# An antibody Fv against ribosome-binding factor A

An arginine projects from a helix of bacterial ribosome-binding factor A and meets two aspartates of the starting antibody. The structures and binding changes described here are all computed, not measured.

Target: MLDYKRTDRIGALMQREISDILQRQIKDPRVGFCTVTHVEVSNDLRHAKVRVSIMGDENQRQNSMAGLKNAAGFIRREIGQRLSLRYTPEIRFIRDKSVDYILTVDKLLKEIETEYGKGARVKKLY

Starting Fv: VH: EVQLQQFGAELVKPGASVKISCKASGYTFTSYTMDWVKQSHGKSLEWIGDIYIVIDSTVYNQKFKGKATLTVDKSSSTAYMELRSLTSEDTAIYYCARVGTMRFDHWGQGTSVTVSS VL: DIVMTQSPSSLSVSAGEKVTMSCKSSQSLLSPDKKNNFLAWYQQKPGQPPKLLISGASTRASGVPDRFTGSGSGTDFTLTISSVQAEDLAVYYCQNSRRSPYTFGAGTKLELK

Predicted complex (target, then binder):
């Protein structure tokens, strides 16, 4: 129970910091548009599953996942420094396919909006 | 084409609040962080803070905690910054800027806030 | 906070001359793998918002002429304009892009004689 509260807090902090690193610090051209949707930290604080939504076709998504895997060590070290952690969880990127459906719906609604004027908005759970 | 539209000027009295807007177009608004930057006349640029829009997560420069509040309206693709308890030290141009991954940084044209009695 | 110190505060040169300006950070901007420096340069022309010139200390943004060169590593960085043009009249700012708060230098104002 106590570790549950701490893992949720660390997960939220990591989500924010990983999102910032991906936006500002990753130069790998394979890594396209990525959104960190959730970070789940294990109870022992040694592992973190980082769920990401990736824009593009399947080849672009696979390239981004490969780039993220290659960058995981760099991201882990930066997180440890930013959060002043004694032990930084190992990072594993997991593709979040549920957001791909939401992005598809948003595209369809924007096409409707363009055709009929501005109206409906897609609610987004990223 | 990415655009960040800000409106040009606000004249306000000391002690009041102002809420300035930054309307985004040409990209998926929720996929990016929006930063805010202050530029006082004759002074450098100061980073105010950012908002990671998809989860409404904000980070502030300690200097601006309690002064600035960053919010968004996802339905209108508009970011907002509210400045409270205005003093003459708050007279400045305020920019919104989109931060992209190592490629392009896009800035609004700025909103001039003038605090005078 | 990472303090960014720029010098000189202003430069006055003739068109066609080479200019060099300095940016120093109070902490290293070098990445943990030592392959990248998280330093950005911006150009601000009169009456305009800042415009990104250089990211990663040395990578030119799209559309930036090759006369603009960023170099340096760790805590010491340089922006060089190899042959100054009339349109380069601006203030040039460096920025820590490694850690929040993402602080700026005070700027170097470039003036043409």
């Amino acid at each position: 129970m106590l570790d549950y509260k701490r893992t949720d807090r660390i997960g939220a902090l990591m989500q924010r910091e990983i999102s910032d690193i991906l936006q500002r610090q990753i130069k790998d051209p394979r890594v396209g548009f990525c959104t960190v949707t959730h970070v789940e930290v294990s109870n022992d604080l040694r592992h973190a599953k980082v769920r990401v939504s990736i824009m593009g076709d399947e080849n672009q998504r696979q390239n981004s996942m490969a780039g993220l895997k290659n960058a995981a060590g760099f991201i882990r070290r930066e997180i440890g420094q930013r959060l002043s952690l004694r032990y930084t969880p190992e990072i594993r990127f997991i593709r979040d396919k549920s957001v791909d459906y939401i992005l598809t719906v948003d595209k369809l609604l924007k096409e409707i909006e363009t055709e009929y004027g501005k109206g409906a908005r897609v609610k987004k759970l990223y | 084409e990415v655009q960040l539209q800000q409106f040009g000027a606000e004249l306000v009295k000391p002690g009041a609040s102002v809420k300035i807007s930054c309307k985004a177009s040409g990209y998926t608004f929720t996929s990016y962080t929006m930063d805010w930057v202050k530029q006082s006349h004759g002074k450098s640029l100061e980073w105010i803070g950012d908002i990671y829009i998809v989860i409404d997560s904000t980070v502030y420069n300690q200097k601006f905690k309690g002064k600035a509040t960053l919010t968004v309206d996802k339905s209108s693709s508009t970011a907002y910054m509210e400045l409270r308890s205005l003093t003459s030290e708050d007279t400045a141009i305020y920019y919104c800027a989109r931060v992209g991954t190592m490629r392009f940084d896009h800035w609004g044209q700025g909103t001039s806030v003038t605090v005078s009695s | 906070d990472i303090v960014m110190t720029q010098s000189p505060s202003s430069l006055s040169v003739s068109a066609g001359e080479k200019v060099t300006m300095s940016c120093k950070s109070s902490q290293s901007l070098l990445s943990p793998d030592k392959k990248n420096n998280f330093l950005a340069w911006y150009q601000q022309k009169p009456g305009q918002p800042p415009k990104l010139l250089i990211s990663g200390a040395s990578t030119r943004a799209s559309g930036v002429p090759d006369r603009f060169t960023g170099s340096g590593s760790g805590t010491d960085f340089t922006l060089t304009i190899s042959s100054v043009q009339a349109e380069d009249l601006a203030v040039y700012y460096c920025q820590n892009s490694r850690r929040s708060p993402y602080t700026f230098g005070a700027g170097t104002k470039l003036e043409l004689k």

Numbering is sequential along each chain. Antibody residues are marked VH or VL; unmarked residues, including that arginine, Arg24, are the target's. Each mutant is built on and compared with the current lead, initially the starting Fv.

1. What happens to binding with VH Ser31Tyr and VL Pro32Thr? It likely goes up, and both mutations are kept. In CDR-H1, VH Tyr31 packs against Phe33, Cys34 and Met55, a hydrophobic patch the serine misses. In CDR-L1, VL Thr32 gives up proline's contact with Phe74 but hydrogen-bonds to Glu78. Either change could be responsible.

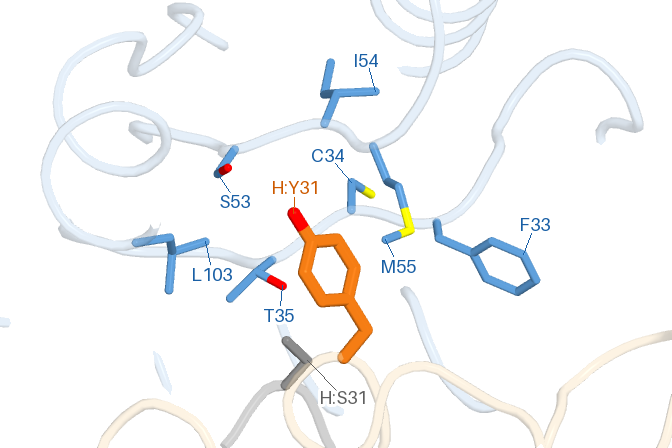
VH Ser31Tyr near Phe33, Cys34 and Met55, with the old side chain gray, the new one orange and target residues blue. Each close-up shows one of several predicted models, with close polar atoms joined by dashes; the text counts only contacts that most of the models share.

2. Do VH Ser57Glu and VL Ser97Leu damage binding? They do, severely, in the prediction. The serines only graze Arg16 and Gln25, respectively, and the mutant has no reliable docking. Larger side chains may not fit, but the contacts cannot explain the loss.

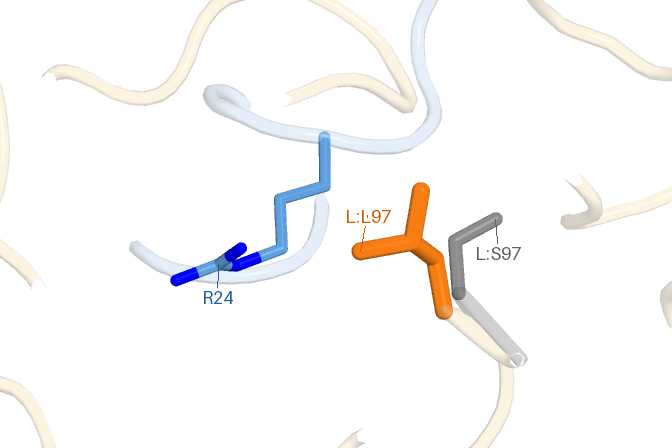
VL Ser97Leu near Arg24, overlaid on the earlier pose.

3. What is the expected effect of VH Tyr31Ser with VL Tyr102Val? They are expected to diminish binding. The first removes the ring from the Phe33 patch; the second removes a hydrogen bond to Asp20 and a ring against Arg24. Either loss could explain why the placement becomes uncertain.

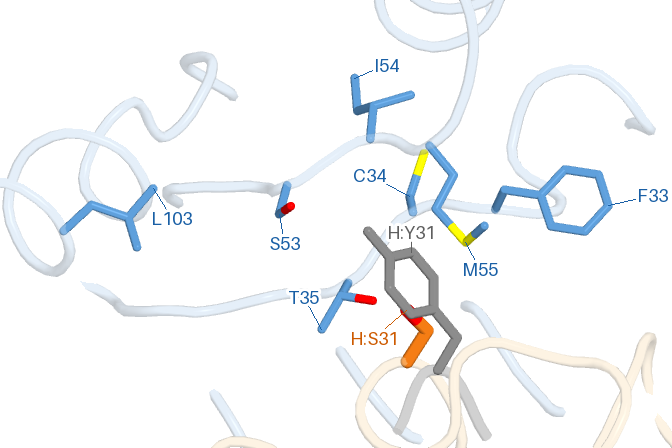
VH Tyr31Ser near Phe33, Cys34 and Met55.

4. Does VH Tyr52Met cost anything? No, it gains predicted binding and becomes the current lead. In CDR-H2, the tyrosine rests on Ser19 and hydrogen-bonds to the Val36 backbone. Methionine trades that bond for packing along Arg16, Ser19 and Asp20, suggesting that a flexible nonpolar chain fits this helix better.

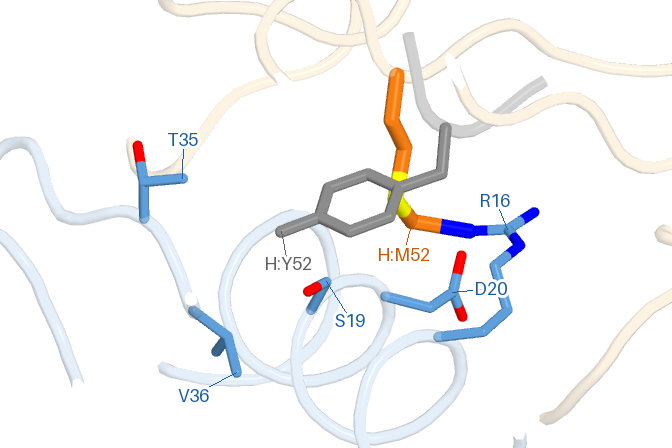
VH Tyr52Met near Arg16, Ser19, Asp20 and Val36.

5. Is VH Tyr31Arg with VL Asn36Tyr beneficial, detrimental or neutral? Strongly detrimental, by prediction, with no dependable pose. A charge replaces the ring on Phe33 and Met55, plausibly a poor match, although the added bulk at VL position 36, which only brushes Lys27, may also matter.

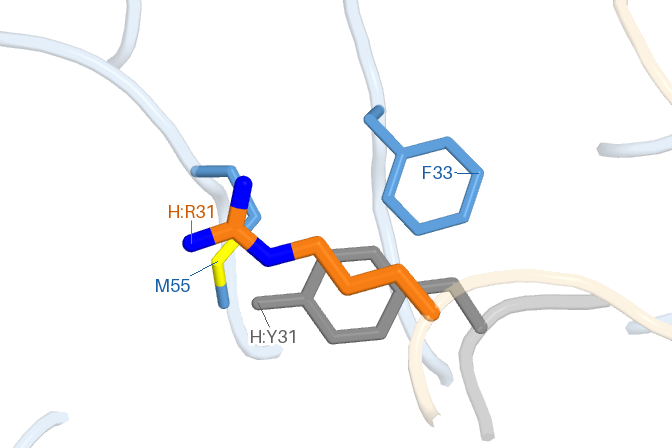
VH Tyr31Arg near Phe33 and Met55.

6. Do VH Thr58Glu and VL Phe38Asp reduce binding? Yes, they are predicted to reduce it. VH position 58 makes no lasting contact before or after. VL Asp38 adds a hydrogen bond to Gln25, on which the phenylalanine packs, but the pose shifts and VL Arg98 loses its backbone bond to Arg82. The new bond may not repay the missing ring.

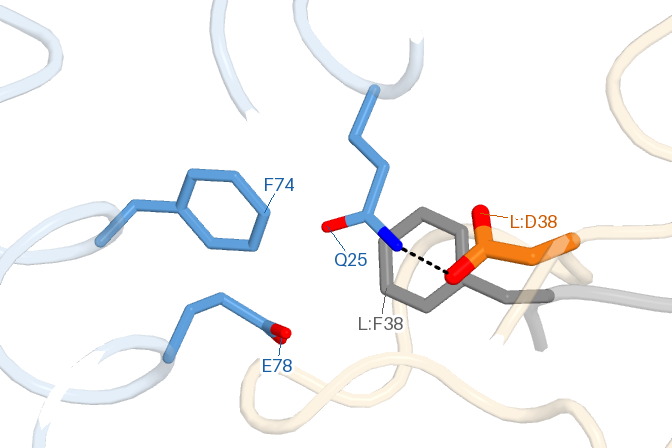
VL Phe38Asp near Gln25, Phe74 and Glu78.

7. What happens to binding with VH Tyr31Gln and VL Arg99Trp? It likely falls sharply, and no clear pose emerges. Glutamine probably covers Phe33 and Met55 less well than tyrosine, while tryptophan puts a bulky ring where the arginine just reaches Gln81.

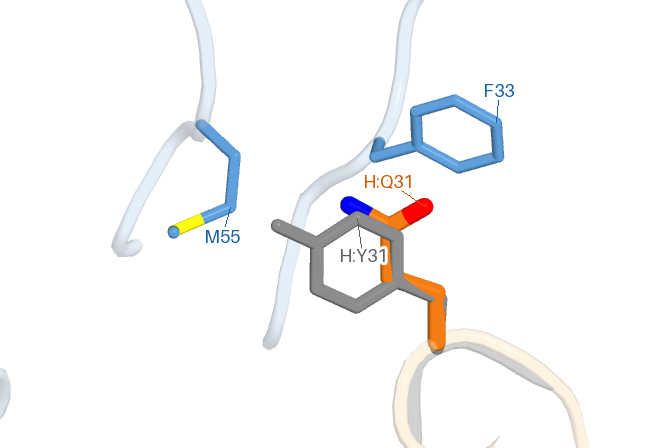
VH Tyr31Gln near Phe33 and Met55, overlaid on the earlier pose.

8. Do VH Val99Gln and VH Thr101Met damage binding? They do; predicted binding suffers badly and the docking is unresolved. In CDR-H3, the valine packs against Gln23 and Arg24, and the threonine skims Gln23 and Ile26. Longer side chains may crowd the end of this target helix.

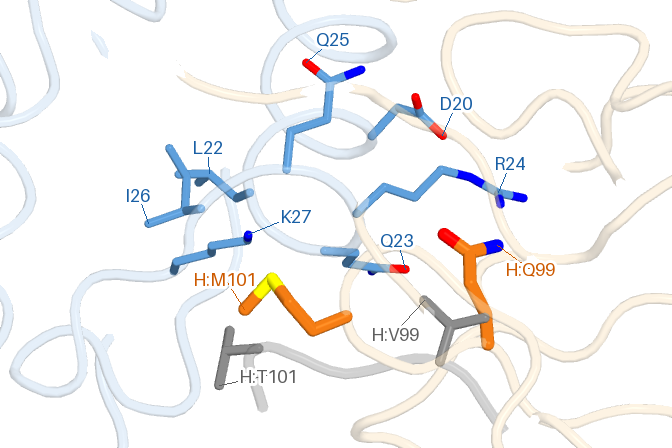
VH Val99Gln and VH Thr101Met near Gln23, Arg24 and Ile26.

9. What is the expected effect of VH Arg103Glu with VL Phe38Tyr? They are expected to diminish binding greatly, leaving no trustworthy pose. Reversing a positive charge near Lys27 looks attractive, and tyrosine merely adds a hydroxyl to the ring on Gln25. The contacts leave this result unexplained.

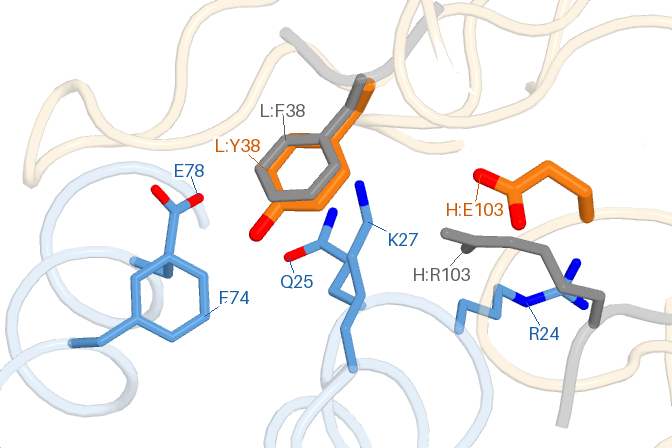
VL Phe38Tyr and VH Arg103Glu near Gln25, Lys27 and Phe74, overlaid on the earlier pose.

10. Do VH Thr28Ala and VH Thr33Phe cost anything? No, predicted binding rises, and both are carried forward. VH Ala28 reaches Met55, where threonine has no steady contact. VH Phe33 spreads across Arg16, Ser19, Asp20 and Gln23, whereas its threonine predecessor makes a backbone bond to Gln23. The pose shifts, and VH Tyr31 adds packing on Thr35 and Ile54 and a hydrogen bond to Ser53. Broader coverage probably outweighs the contacts lost by VH Met52 and VL Arg98.

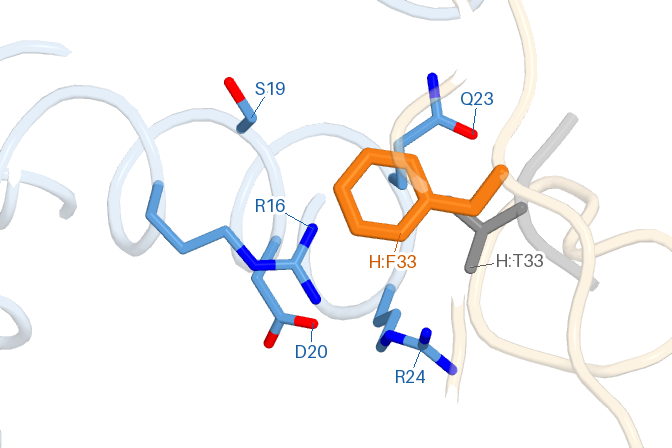
VH Thr33Phe near Arg16, Ser19, Asp20 and Gln23.

11. Is VH Asp35Glu with VH Asp50Asn beneficial, detrimental or neutral? About neutral, by prediction, so the current lead stays. VH Glu35 preserves the salt bridge to Arg24. VH Asn50 exchanges salt bridges to Arg16 and Arg24 for a hydrogen bond to Arg16, but also ends a like-charge approach to Asp20. These effects may cancel.

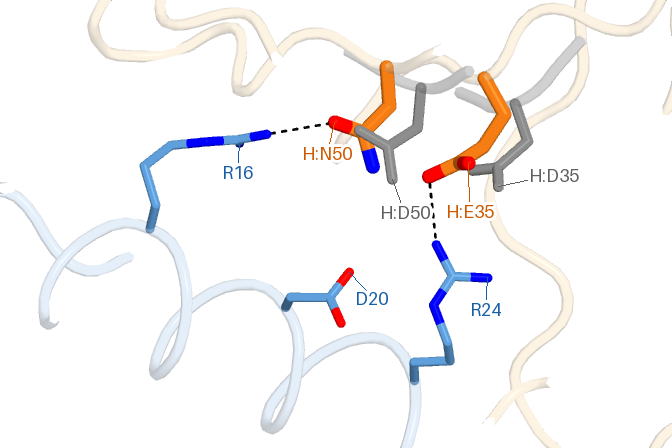
VH Asp50Asn and VH Asp35Glu near Arg16, Asp20 and Arg24.

12. Do VH Ile55Val and VH Val99Gly reduce binding? Yes, predicted binding drops steeply, without a settled pose. The isoleucine hardly reaches Gln15, so the likelier cause is glycine, which strips away packing on Gln23 and Arg24 and may loosen CDR-H3.

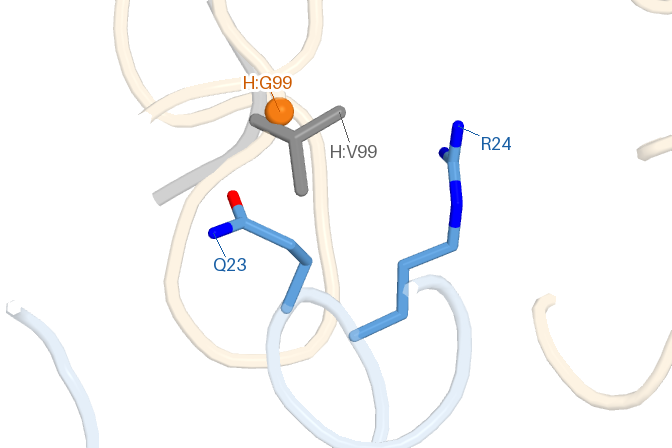
VH Val99Gly near Gln23 and Arg24, overlaid on the earlier pose.

13. What happens to binding with VH Met52Asp and VL Phe38Asn? It likely goes far down, and the docking becomes doubtful. Short polar groups replace nonpolar packing on Ser19 and Gln25, and the new aspartate may also be repelled by Asp20.

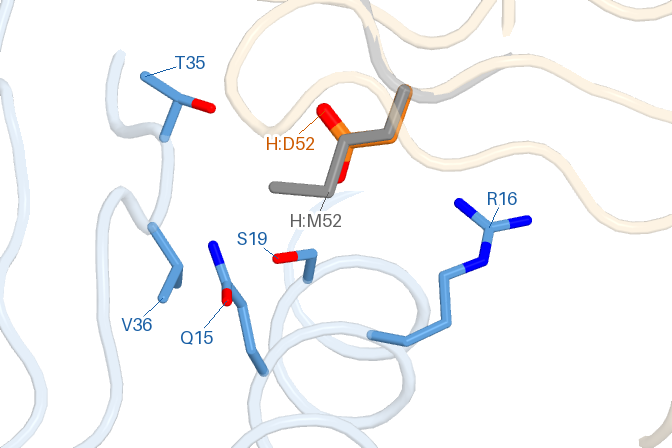
VH Met52Asp near Arg16 and Ser19, overlaid on the earlier pose.

14. Do VH Ile55His and VL Thr32Ser damage binding? They don't; predicted binding improves, giving a new current lead. Where isoleucine only grazes Gln15, histidine packs on Gln15 and Thr37 and hydrogen-bonds to the Val36 backbone, as a polar ring can at a strand edge. VL Ser32 retains the Glu78 bonds and shifts its packing to Arg77. The histidine may contribute more, but is not tested alone.

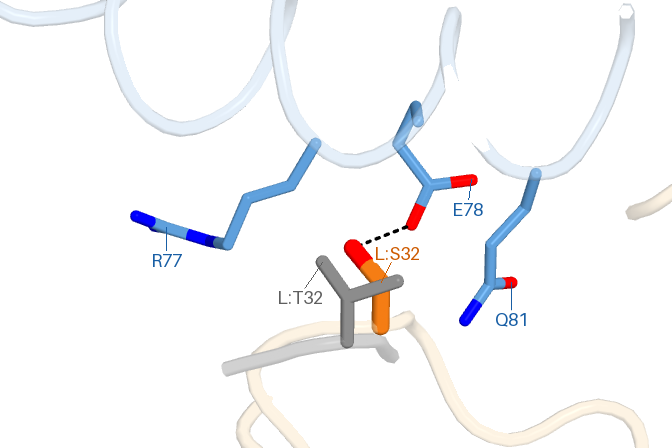
VL Thr32Ser near Arg77, Glu78 and Gln81.

15. What is the expected effect of VH His55Val with VL Arg98Tyr? They are expected to diminish binding severely, with no credible pose. Valine cannot reproduce histidine's bond to Val36, and tyrosine cannot replace the CDR-L3 arginine's salt bridge to Glu78. Either loss could matter.

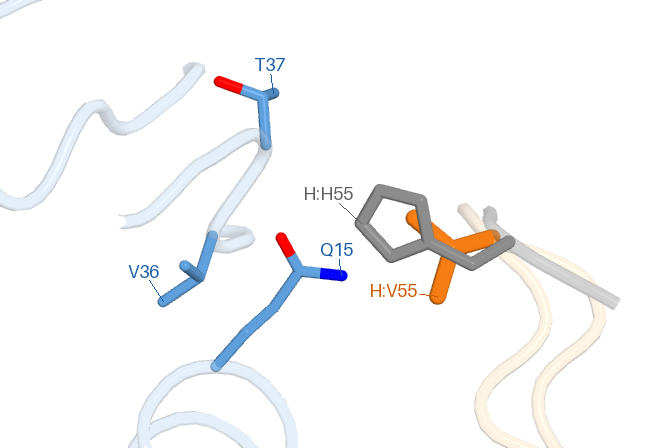
VH His55Val near Gln15, Val36 and Thr37, overlaid on the earlier pose.

16. Do VH Tyr32Leu and VH Thr101Asn cost anything? No, they gain predicted binding, and both are kept. Leucine packs on Gln23 and Phe33, which the tyrosine now only brushes. Asparagine turns threonine's glancing contacts into hydrogen bonds to the Arg24 and Ile26 backbone. VH Tyr27 also reaches Phe33, and VH Arg103 bonds to the Ile26 and Val31 backbone, suggesting a closer fit around this target loop.

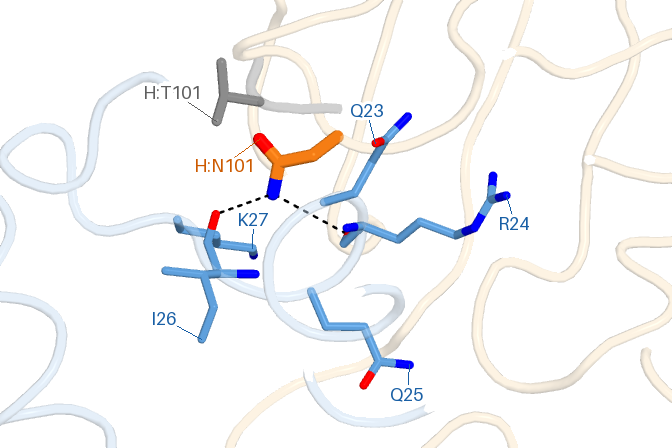
VH Thr101Asn near Gln23, Arg24 and Ile26.

17. Is VH Leu32Asn beneficial, detrimental or neutral? It is predicted to be strongly detrimental. Asparagine still touches Phe33 but loses Gln23. VH Tyr27 leaves Phe33, while VH His55 and VH Asn101 lose bonds to the Thr37 and Ile26 backbone. Since the two side chains are similar in size, leucine's nonpolar character probably helps seat the surrounding loops.

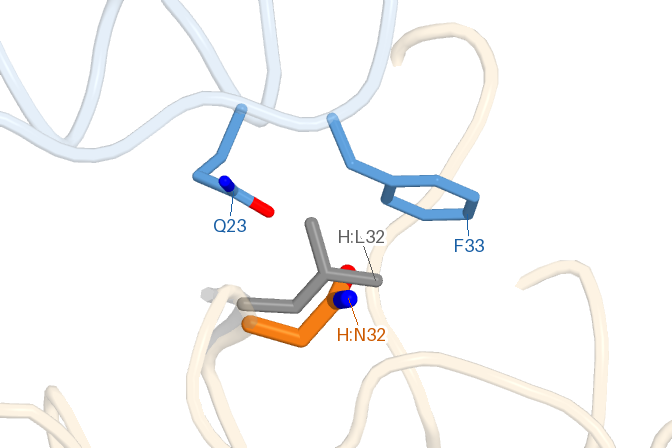
VH Leu32Asn near Gln23 and Phe33.

Mutant 16 is the best design overall, with a confidently modelled interface and far better predicted binding than the start. It carries Thr28Ala, Ser31Tyr, Tyr32Leu, Thr33Phe, Tyr52Met, Ile55His and Thr101Asn in VH, and Pro32Ser in VL.

Final Fv: VH: EVQLQQFGAELVKPGASVKISCKASGYAFTYLFMDWVKQSHGKSLEWIGDIMIVHDSTVYNQKFKGKATLTVDKSSSTAYMELRSLTSEDTAIYYCARVGNMRFDHWGQGTSVTVSS VL: DIVMTQSPSSLSVSAGEKVTMSCKSSQSLLSSDKKNNFLAWYQQKPGQPPKLLISGASTRASGVPDRFTGSGSGTDFTLTISSVQAEDLAVYYCQNSRRSPYTFGAGTKLELK

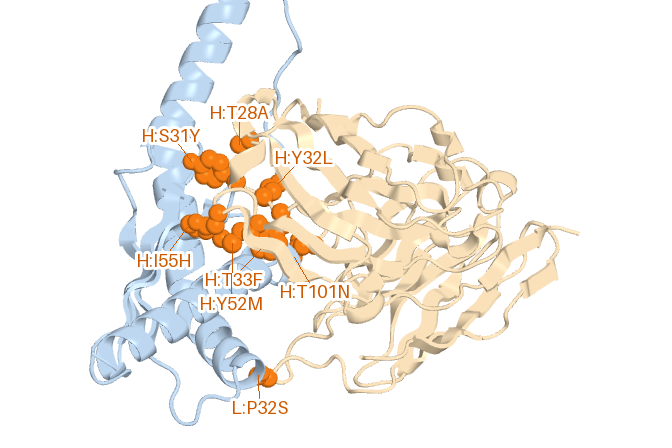
The final complex, with the target pale blue, the antibody pale orange and side chains that differ from the start as orange spheres.

What does this target want from a binder? The predictions favor aromatic and nonpolar side chains over its Phe33–Met55 patch and the helix face from Arg16 to Gln23, supplied by VH Tyr31, Leu32, Phe33 and Met52. They favor hydrogen-bonding side chains against exposed backbone, with VH His55 at Val36 and VH Asn101 and Arg103 around Ile26, and a small hydroxyl at VL position 32 beside Glu78. Arg24 keeps acidic partners at VH positions 35 and 50, though the second appears negotiable.

The predictions disfavor a small polar residue at VH position 32. Less certainly, because the mutations come in pairs, they argue against removing the ring from VH Tyr31, putting a charge at VH position 52, or replacing VH Val99, VH Arg103, VL Phe38, VL Arg98 or VL Tyr102.